A nanobody against the UPF0235 protein ASD45_18415, mutation by mutation

A lone tryptophan sits near the start of the UPF0235 protein ASD45_18415, from Hyphomicrobiales, on a strand that forms part of the site considered here. Around it, hydrophobic and charged side chains share a surface of strands and loops, and the binder designed for that surface is a nanobody. Nothing here is measured in a lab: the structures are predicted, and each outcome comes from a computed score.

The target sequence is: MNPRPWLAVAGGVMLEVRLTPKGGRDAIDGVETLSDGRSVLKVRVRAAPREGEANEALCRLIAKSLSVALRDVALTGGATSRVKRLTISGDAPRLIAALEKLGASR

The starting nanobody is: QVQLQESGGGLVQAGGSLRLSCTTSGFTDKDGLVSWFRQAPGEEREFVGAIIKIVGETYYADSVKGRFTISRDNAKNTFYLQMNSLKTEDTAVYYCAAHPNPFIGMSNAKFFQYWGQGTQVTVSS

Computed backbone of the complex, before any changes:
């Protein structure tokens, strides 16, 4: 029973991300299970590790990748942590299908 | 601060039913995870099933699927394990465990931070 880092909730999807700032480019690198057992979606952004810049770049990348408006992507946990919680508003089945494709990246 | 207490264990004949309760206190994370594990003498703790609080989704080990059901009473922060068609191999101490993150590996006991003290279930032939 391997957990996925996303879960359908009322009004959208919860998503857990490990964010790497200064990663050379903005990219989603698939799903990883951390040593403490958490599943995360790996994300790199070019933005510096300054708290507000990397977080904004993360939300923009996720919104683009899921074809949702930026306002539909909220950082709901982990503002000062590398592991972030996002809540994405929208049609949960459609969002999950998109996330399944992103999680399959090599 | 987080406390879990199991109850409802006892002696039951094979083919019988039993309902266990896990009462939680101080576990306020609405999107957390409650798992049931069991441990027979001389064995490691074995995953039985789990529920994700915010969505109510349930998961079961293959050995109990179709016989055991997990449910929740929101008013009392109580989680139930309904065990039907019990077999002698279900004899074990049953534990509930909690984790605030629903994306943890629910079947791996080593990742859980909060545990109850256990309740004995004995299934006689």
């Amino acid at each position: 029973m391997n957990p996925r880092p996303w879960l359908a909730v009322a009004g959208g999807v919860m998503l857990e991300v490990r964010l790497t700032p200064k990663g050379g480019r903005d990219a989603i690198d698939g799903v990883e299970t951390l040593s403490d057992g958490r599943s995360v979606l790996k994300v790199r952004v070019r933005a510096a590790p300054r708290e507000g810049e990397a977080n904004e770049a993360l939300c923009r990348l996720i919104a683009k990748s899921l074809s949702v408006a930026l306002r539909d992507v909220a950082l709901t946990g982990g503002a000062t942590s590398r592991v972030k919680r996002l809540t994405i508003s929208g049609d949960a089945p459609r969002l999950i299908a998109a996330l399944e494709k992103l999680g399959a990246s090599r | 601060q987080v406390q879990l207490q199991e109850s409802g264990g006892g002696l039951v004949q094979a083919g019988g039913s039993l309902r266990l309760s896990c009462t939680t206190s101080g576990f306020t994370d609405k999107d957390g995870l409650v798992s049931w594990f069991r441990q027979a003498p001389g064995e490691e703790r074995e995953f039985v099933g789990a529920i994700i609080k915010i969505v109510g989704e349930t998961y079961y080990a293959d050995s109990v699927k179709g016989r055991f059901t997990i449910s929740r009473d929101n008013a009392k922060n109580t989680f139930y394990l309904q065990m039907n068609s019990l077999k002698t191999e279900d004899t074990a101490v049953y534990y509930c465990a909690a984790h605030p993150n629903p994306f943890i590996g629910m079947s791996n006991a080593k990742f859980f931070q909060y545990w109850g003290q256990g309740t004995q279930v004995t299934v006689s032939s």

Residues are numbered sequentially along each chain, not by an antibody scheme. The target's strands contribute Trp6, Leu7, Met14, Glu16, Gly37, Arg38, Ser39 and Arg85 to the site, while its N-terminal tail, Val9, Ser35 and Asp36 lie in loops.

In the starting model, the nanobody's CDR1 loop meets Met14 and Arg85, and CDR2 rests on Leu7 and Val9. CDR3 reaches from the tryptophan across to the stretch between Asp36 and Ser39. Each trial mutates the running best, initially this starting design, and is compared with it.

Trial 1 changes Asp31 to Asn in CDR1 and Phe111 to Lys in CDR3, and the variant is far inferior by the score. Asp31 lies against the target's Met14 and forms a salt bridge with Arg85, while Phe111 covers the target's Asp36 and Gly37. The mutations remove both the bridging charge and the ring. No reliable pose emerges, and the two effects cannot be separated.

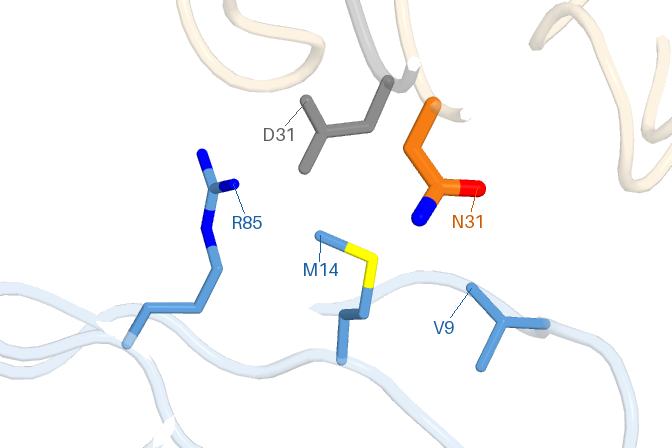
Asp31 to Asn, with the old side chain in gray, the new one in orange, and target residues Val9, Met14 and Arg85 in blue. Only one of the repeated predictions is pictured each time, with dashes for its possible hydrogen bonds; the text goes by what most predictions agree on, which may be fewer bonds.

Trial 2 pairs Phe103 to Pro with Phe111 to Tyr, giving what is expected to be a much weaker binder. Phe103, in CDR3, nestles among the target's Pro5, Trp6, Leu7, Met14, Glu16 and Arg85, and its backbone hydrogen-bonds to that of Ser39. Proline has neither an aromatic ring nor a backbone NH, which may be why the complex becomes uncertain, though the new hydroxyl at 111 could contribute.

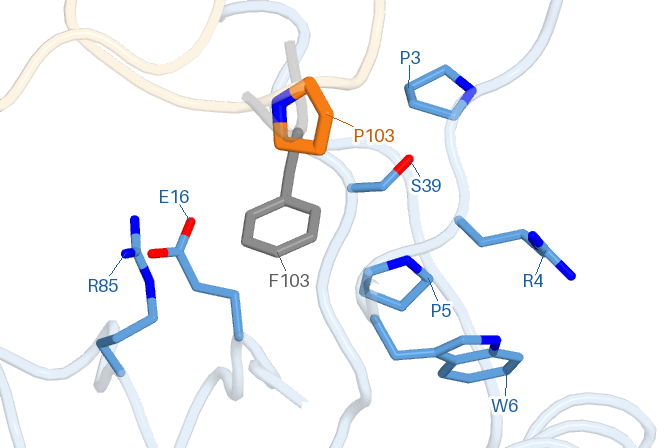
Phe103 to Pro, overlaid on the earlier pose near target residues Pro5, Trp6, Glu16 and Ser39.

In trial 3, Ile54 to Met in CDR2 is inferior by the score. Ile54 only grazes the target's Leu7, Val9 and Met14, and the methionine variant cannot be placed with confidence. A compact, branched side chain may suit the edge of this hydrophobic patch better than a long, flexible one.

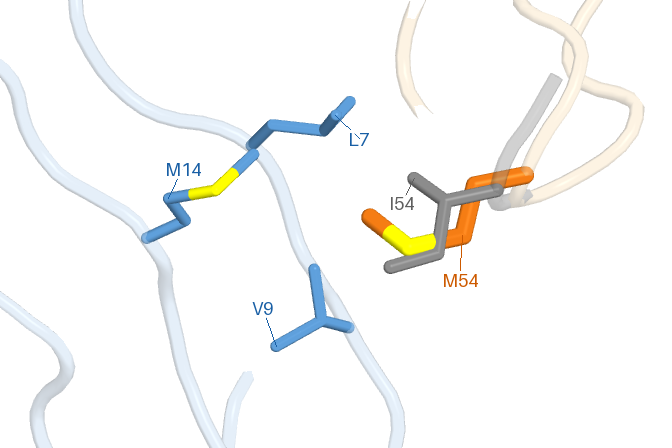
Ile54 to Met, beside target residues Leu7, Val9 and Met14.

Trial 4 takes Ile54 to Thr, and a weaker binder is expected. Threonine keeps the branching but is smaller and polar, and its pose is also unsettled. Position 54 may need isoleucine's shape and hydrophobicity together, although such light contacts do not fully explain either result.

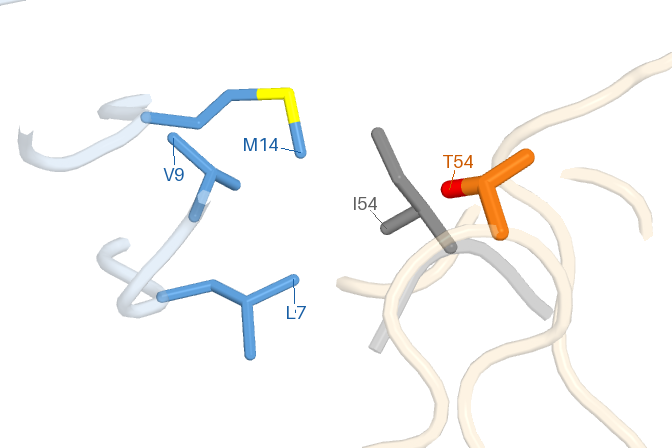
Ile54 to Thr, beside target residues Leu7, Val9 and Met14.

Trial 5 combines Phe103 to Glu with Gly105 to Val. By the score, the result is far inferior. Glutamate would put a negative charge in a largely hydrophobic pocket, near the target's Glu16. Gly105 makes a backbone hydrogen bond with the target's Gly37, which a branched valine might strain. Without a dependable model of the variant, either explanation is possible.

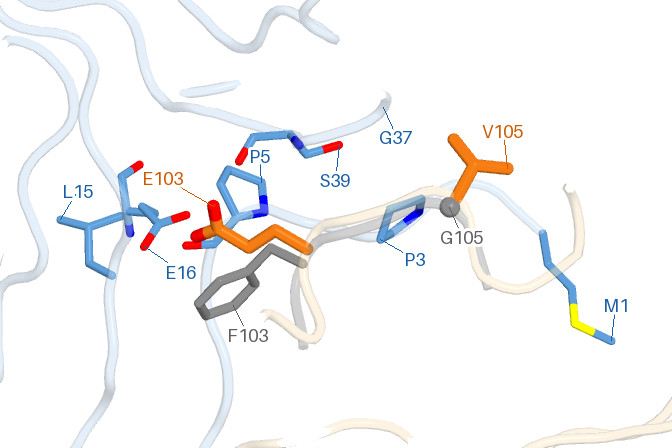
Phe103 to Glu and Gly105 to Val, overlaid on the earlier pose near target residues Pro5, Glu16, Gly37 and Ser39.

With Phe103 to His and Phe111 to Leu, trial 6 is expected to yield a much weaker binder. Histidine offers the pocket by the target's Trp6 a smaller, more polar ring, and leucine lacks the flat face that lay over Asp36 and Gly37. The prediction finds no convincing arrangement, and either mutation could be responsible.

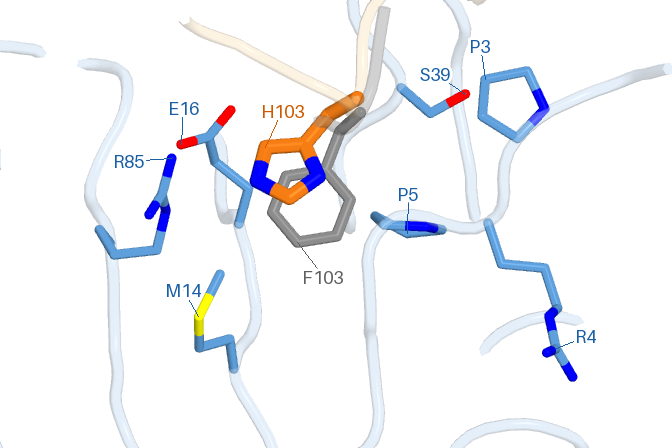
Phe103 to His, overlaid on the earlier pose near target residues Pro5, Met14, Glu16 and Arg85.

Trial 7, Glu57 to Asp with Phe103 to Tyr, is far inferior by the score. Glu57, in CDR2, has no lasting contact with the target, whereas Phe103 is closely surrounded by it. Suspicion therefore falls on tyrosine's added hydroxyl, but the pose is unresolved and this pair does not isolate it.

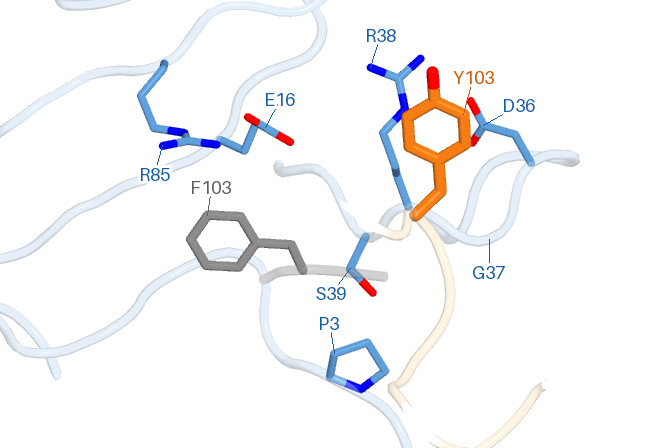
Phe103 to Tyr, overlaid on the earlier pose near target residues Pro3, Glu16, Arg38 and Ser39.

Trial 8 joins Asn101 to Lys with Phe103 to Tyr, and the expectation is a much weaker binder. Asn101, in CDR3, hydrogen-bonds to the target's Glu16 and leans on Arg38. Lysine could in principle pair with the glutamate, but it is longer and would bring a positive charge close to the arginine. No trustworthy structure results, and its effect is entangled with the tyrosine's.

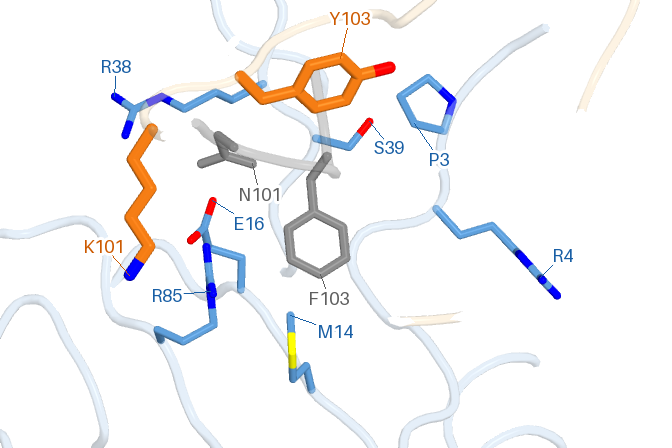
Asn101 to Lys and Phe103 to Tyr, overlaid on the earlier pose near target residues Met14, Glu16, Arg38 and Ser39.

Trial 9 changes Asp31 to Tyr, and the variant is superior by the score. Tyrosine gives up the salt bridge to the target's Arg85, keeps the contact with Met14 and extends to Val9. Elsewhere, the binder's Val55 loses touch with Val9, and its Phe103 with Arg85. Covering the hydrophobic patch with a broad ring appears to be worth more than what is surrendered. This design becomes the running best, and Tyr31 is carried forward.

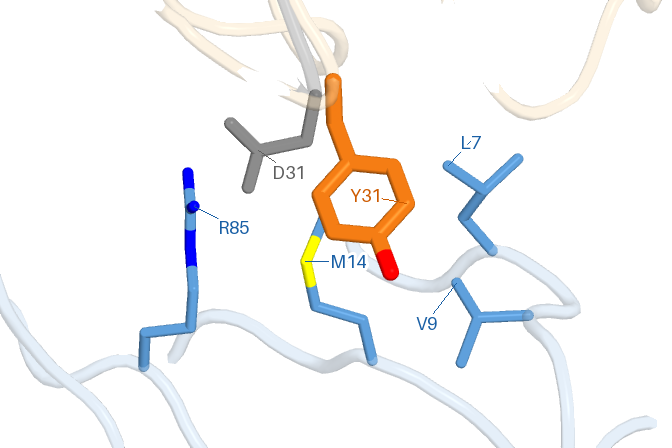
Asp31 to Tyr, beside target residues Leu7, Val9, Met14 and Arg85.

Trial 10 introduces Tyr59 to Asp and Pro102 to Leu, a combination expected to be a much weaker binder. In the running best, Tyr59 of CDR2 rests against the target's Met1, and Pro102 of CDR3 just brushes Pro3, Leu7, Met14 and Arg85. Aspartate is a poor partner for methionine, and losing proline may loosen the loop next to Phe103. Both remain guesses, since the variant has no clear placement.

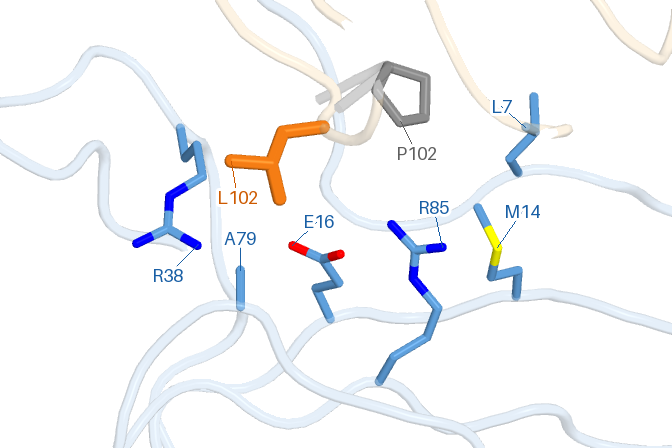
Pro102 to Leu, overlaid on the earlier pose near target residues Leu7, Met14, Glu16 and Arg85.

In trial 11, Phe111 to Arg is far inferior by the score. A positive charge might seem a natural match for the target's Asp36, yet the modelled complex loses its definition. The likely reading is that Asp36 and Gly37 serve as a surface for a ring to lie on, with glycine leaving the backbone accessible.

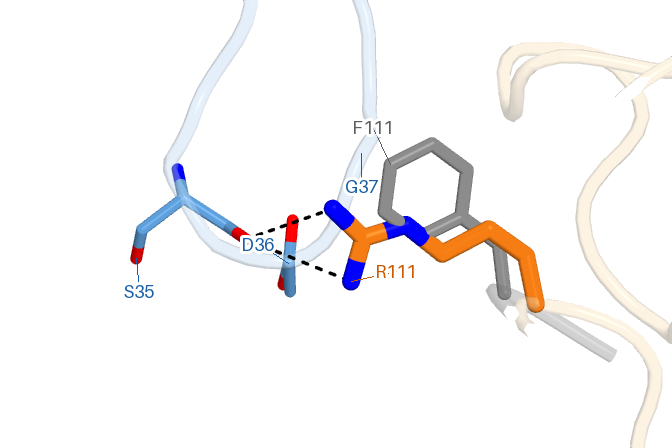
Phe111 to Arg, beside target residues Ser35, Asp36 and Gly37.

Trial 12 makes the mutations Pro102 to Tyr and Ile104 to Glu, and a much weaker binder is predicted. Ile104 sits against the target's Gly37 and Arg38. Glutamate trades that nonpolar contact for a charge, while tyrosine replaces a small, rigid residue with a bulky one. Changing both neighbours of Phe103 may unseat it, but the model is too uncertain to show this.

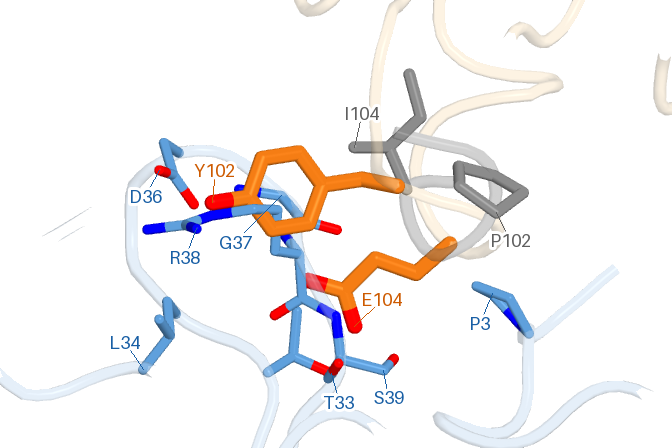
Pro102 to Tyr and Ile104 to Glu, overlaid on the earlier pose near target residues Pro3, Asp36, Gly37 and Arg38.

Phe103 to Tyr and Ile104 to Phe come together in trial 13, which is far inferior by the score. In the running best, Phe103 touches the target from Arg4 through Leu7, as well as Met14 and Glu16, with Ile104 alongside on Gly37 and Arg38. Enlarging both could crowd the interface, though there is no firm pose to confirm it.

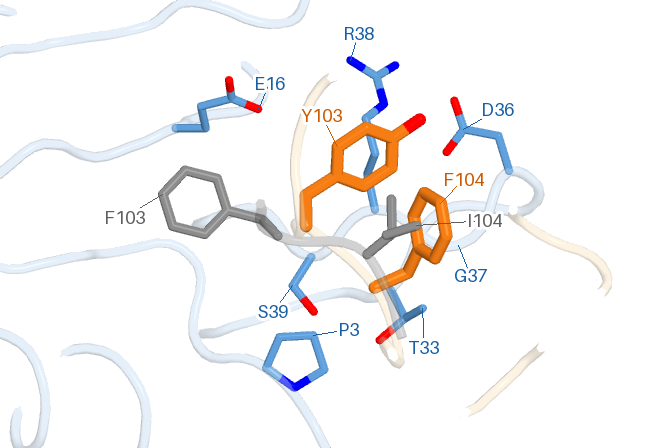
Phe103 to Tyr and Ile104 to Phe, overlaid on the earlier pose near target residues Glu16, Gly37, Arg38 and Ser39.

Trial 14 pairs Ile104 to Leu with Gly105 to Asn, giving what is expected to be a stronger binder. Leu104 stays on the target's Gly37 but no longer rests on Arg38. Asn105 preserves the backbone hydrogen bond to Gly37, settles against the target's Asn2, and adds hydrogen bonds to that residue and to the backbone of Met1.

Next door, the binder's Met106 gains a backbone hydrogen bond with Met1 and a contact with Pro3. CDR3 now seems to hold the target's N-terminal tail as well as the Gly37 region, though this trial alone cannot divide the credit. Both mutations join Tyr31 in the running best.

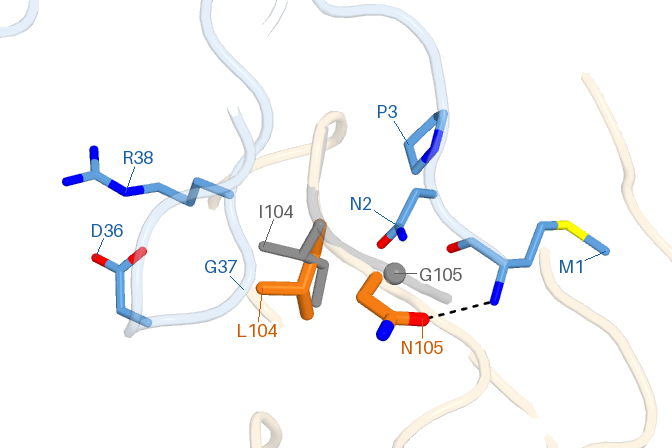
Ile104 to Leu and Gly105 to Asn, beside target residues Met1, Asn2, Pro3, Gly37 and Arg38.

Trial 15 applies Phe103 to Pro alone, and by the score it is far inferior. The ring that filled the space among the target's Pro5, Trp6, Leu7, Met14 and Glu16 is gone, and proline may also disturb the backbone pairing with Ser39. Even without a second mutation, no credible complex is predicted.

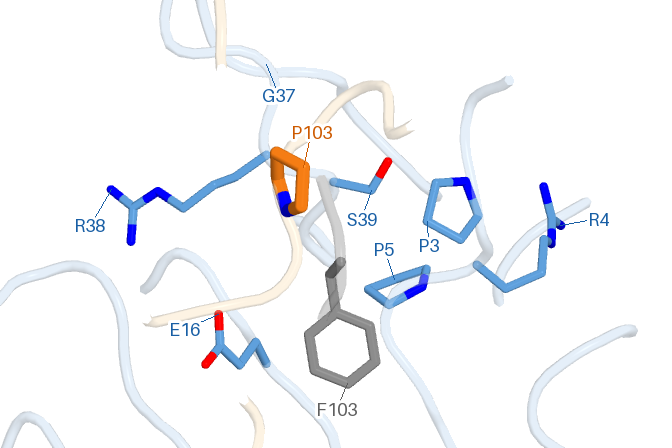
Phe103 to Pro, overlaid on the earlier pose near target residues Pro5, Glu16, Gly37 and Ser39.

Trial 16 takes Phe111 to Lys, which is expected to make a much weaker binder. Lysine still lies against the target's Asp36 and hydrogen-bonds to the backbone of Ser35, but it leaves Gly37, and the binder's Met106 loses its contact with Pro3. As with arginine, a flexible, charged chain appears to be a poor substitute for the ring, even when it finds a hydrogen bond.

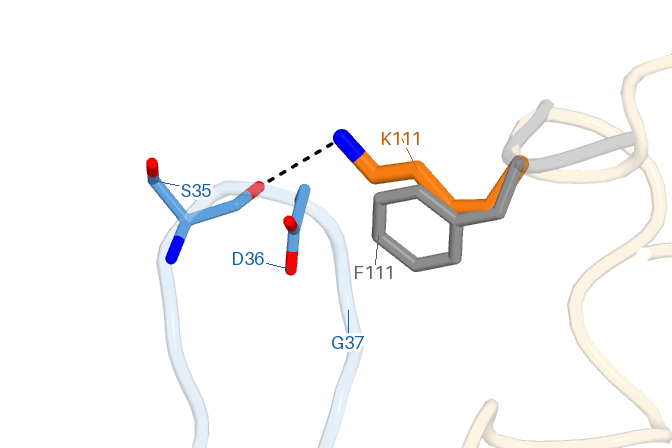
Phe111 to Lys, beside target residues Ser35, Asp36 and Gly37.

Trial 17 changes Asn105 to Gly while keeping Leu104, and the variant is far inferior by the score. Glycine retains the backbone bond to the target's Gly37 but loses the asparagine's links to Met1 and Asn2. This isolates position 105 and suggests that the asparagine, rather than the leucine, accounts for the gain in trial 14.

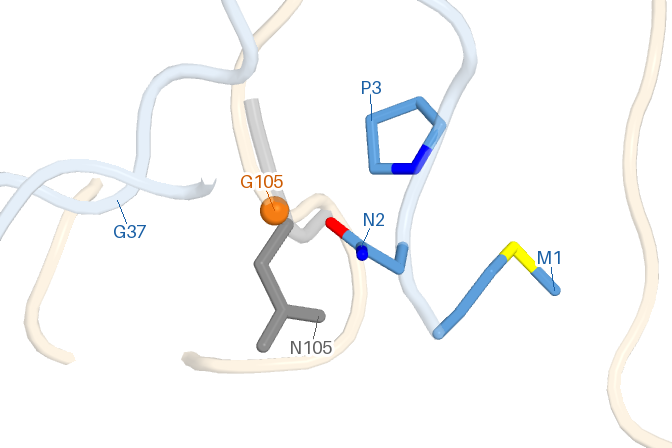
Asn105 to Gly, beside target residues Met1, Asn2, Pro3 and Gly37.

In trial 18, Phe103 to Tyr by itself is predicted to give a much weaker binder. A single hydroxyl is the only difference, yet the nanobody can no longer be positioned reliably. The pocket around the target's Trp6, Met14 and Glu16 may lack room for that group, or a suitably placed partner for it. The same problem could have contributed in trials 7, 8 and 13.

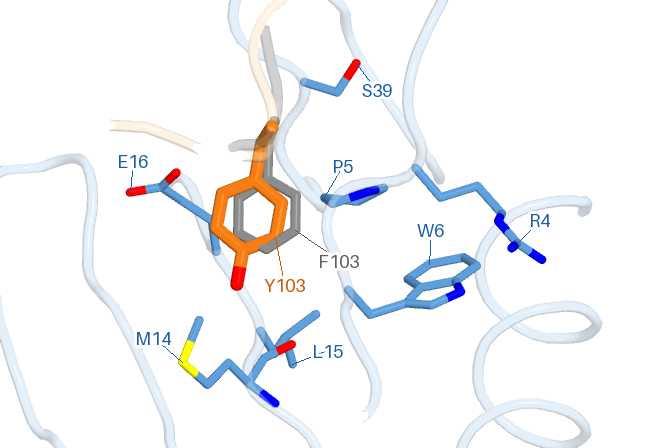
Phe103 to Tyr, beside target residues Pro5, Trp6, Met14, Glu16 and Ser39.

The best design overall is that of trial 14, carrying Asp31 to Tyr, Ile104 to Leu and Gly105 to Asn. It is far superior to the start by the score, and its interface is predicted with moderate confidence.

Its sequence is: QVQLQESGGGLVQAGGSLRLSCTTSGFTDKYGLVSWFRQAPGEEREFVGAIIKIVGETYYADSVKGRFTISRDNAKNTFYLQMNSLKTEDTAVYYCAAHPNPFLNMSNAKFFQYWGQGTQVTVSS

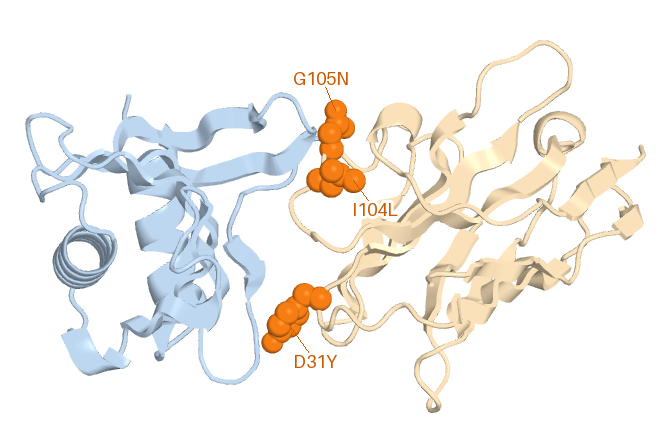
The whole final complex, with the target in pale blue, the binder in pale orange and the side chains that differ from the start as orange spheres.

Against this target, the predictions favor an interface carried mainly by CDR3. Phenylalanine at 103 fills the pocket beside the target's Trp6, and phenylalanine at 111 covers Asp36 and Gly37. Asparagine at 105 ties in the target's Met1 and Asn2, while backbone hydrogen bonds hold the loop to Gly37 and Ser39. The favored designs also have Asn101 by the target's Glu16, Pro102, an aliphatic residue at 104 and, in CDR2, Tyr59, although these positions are only mutated in pairs. Over the target's patch of Leu7, Val9 and Met14, the predictions prefer hydrophobic coverage, with tyrosine rather than aspartate at 31 and isoleucine at 54.

They disfavor replacing Phe103, even with tyrosine, as well as methionine or threonine at 54, a return to glycine at 105, and a positive charge at 111, however inviting the target's nearby aspartate looks.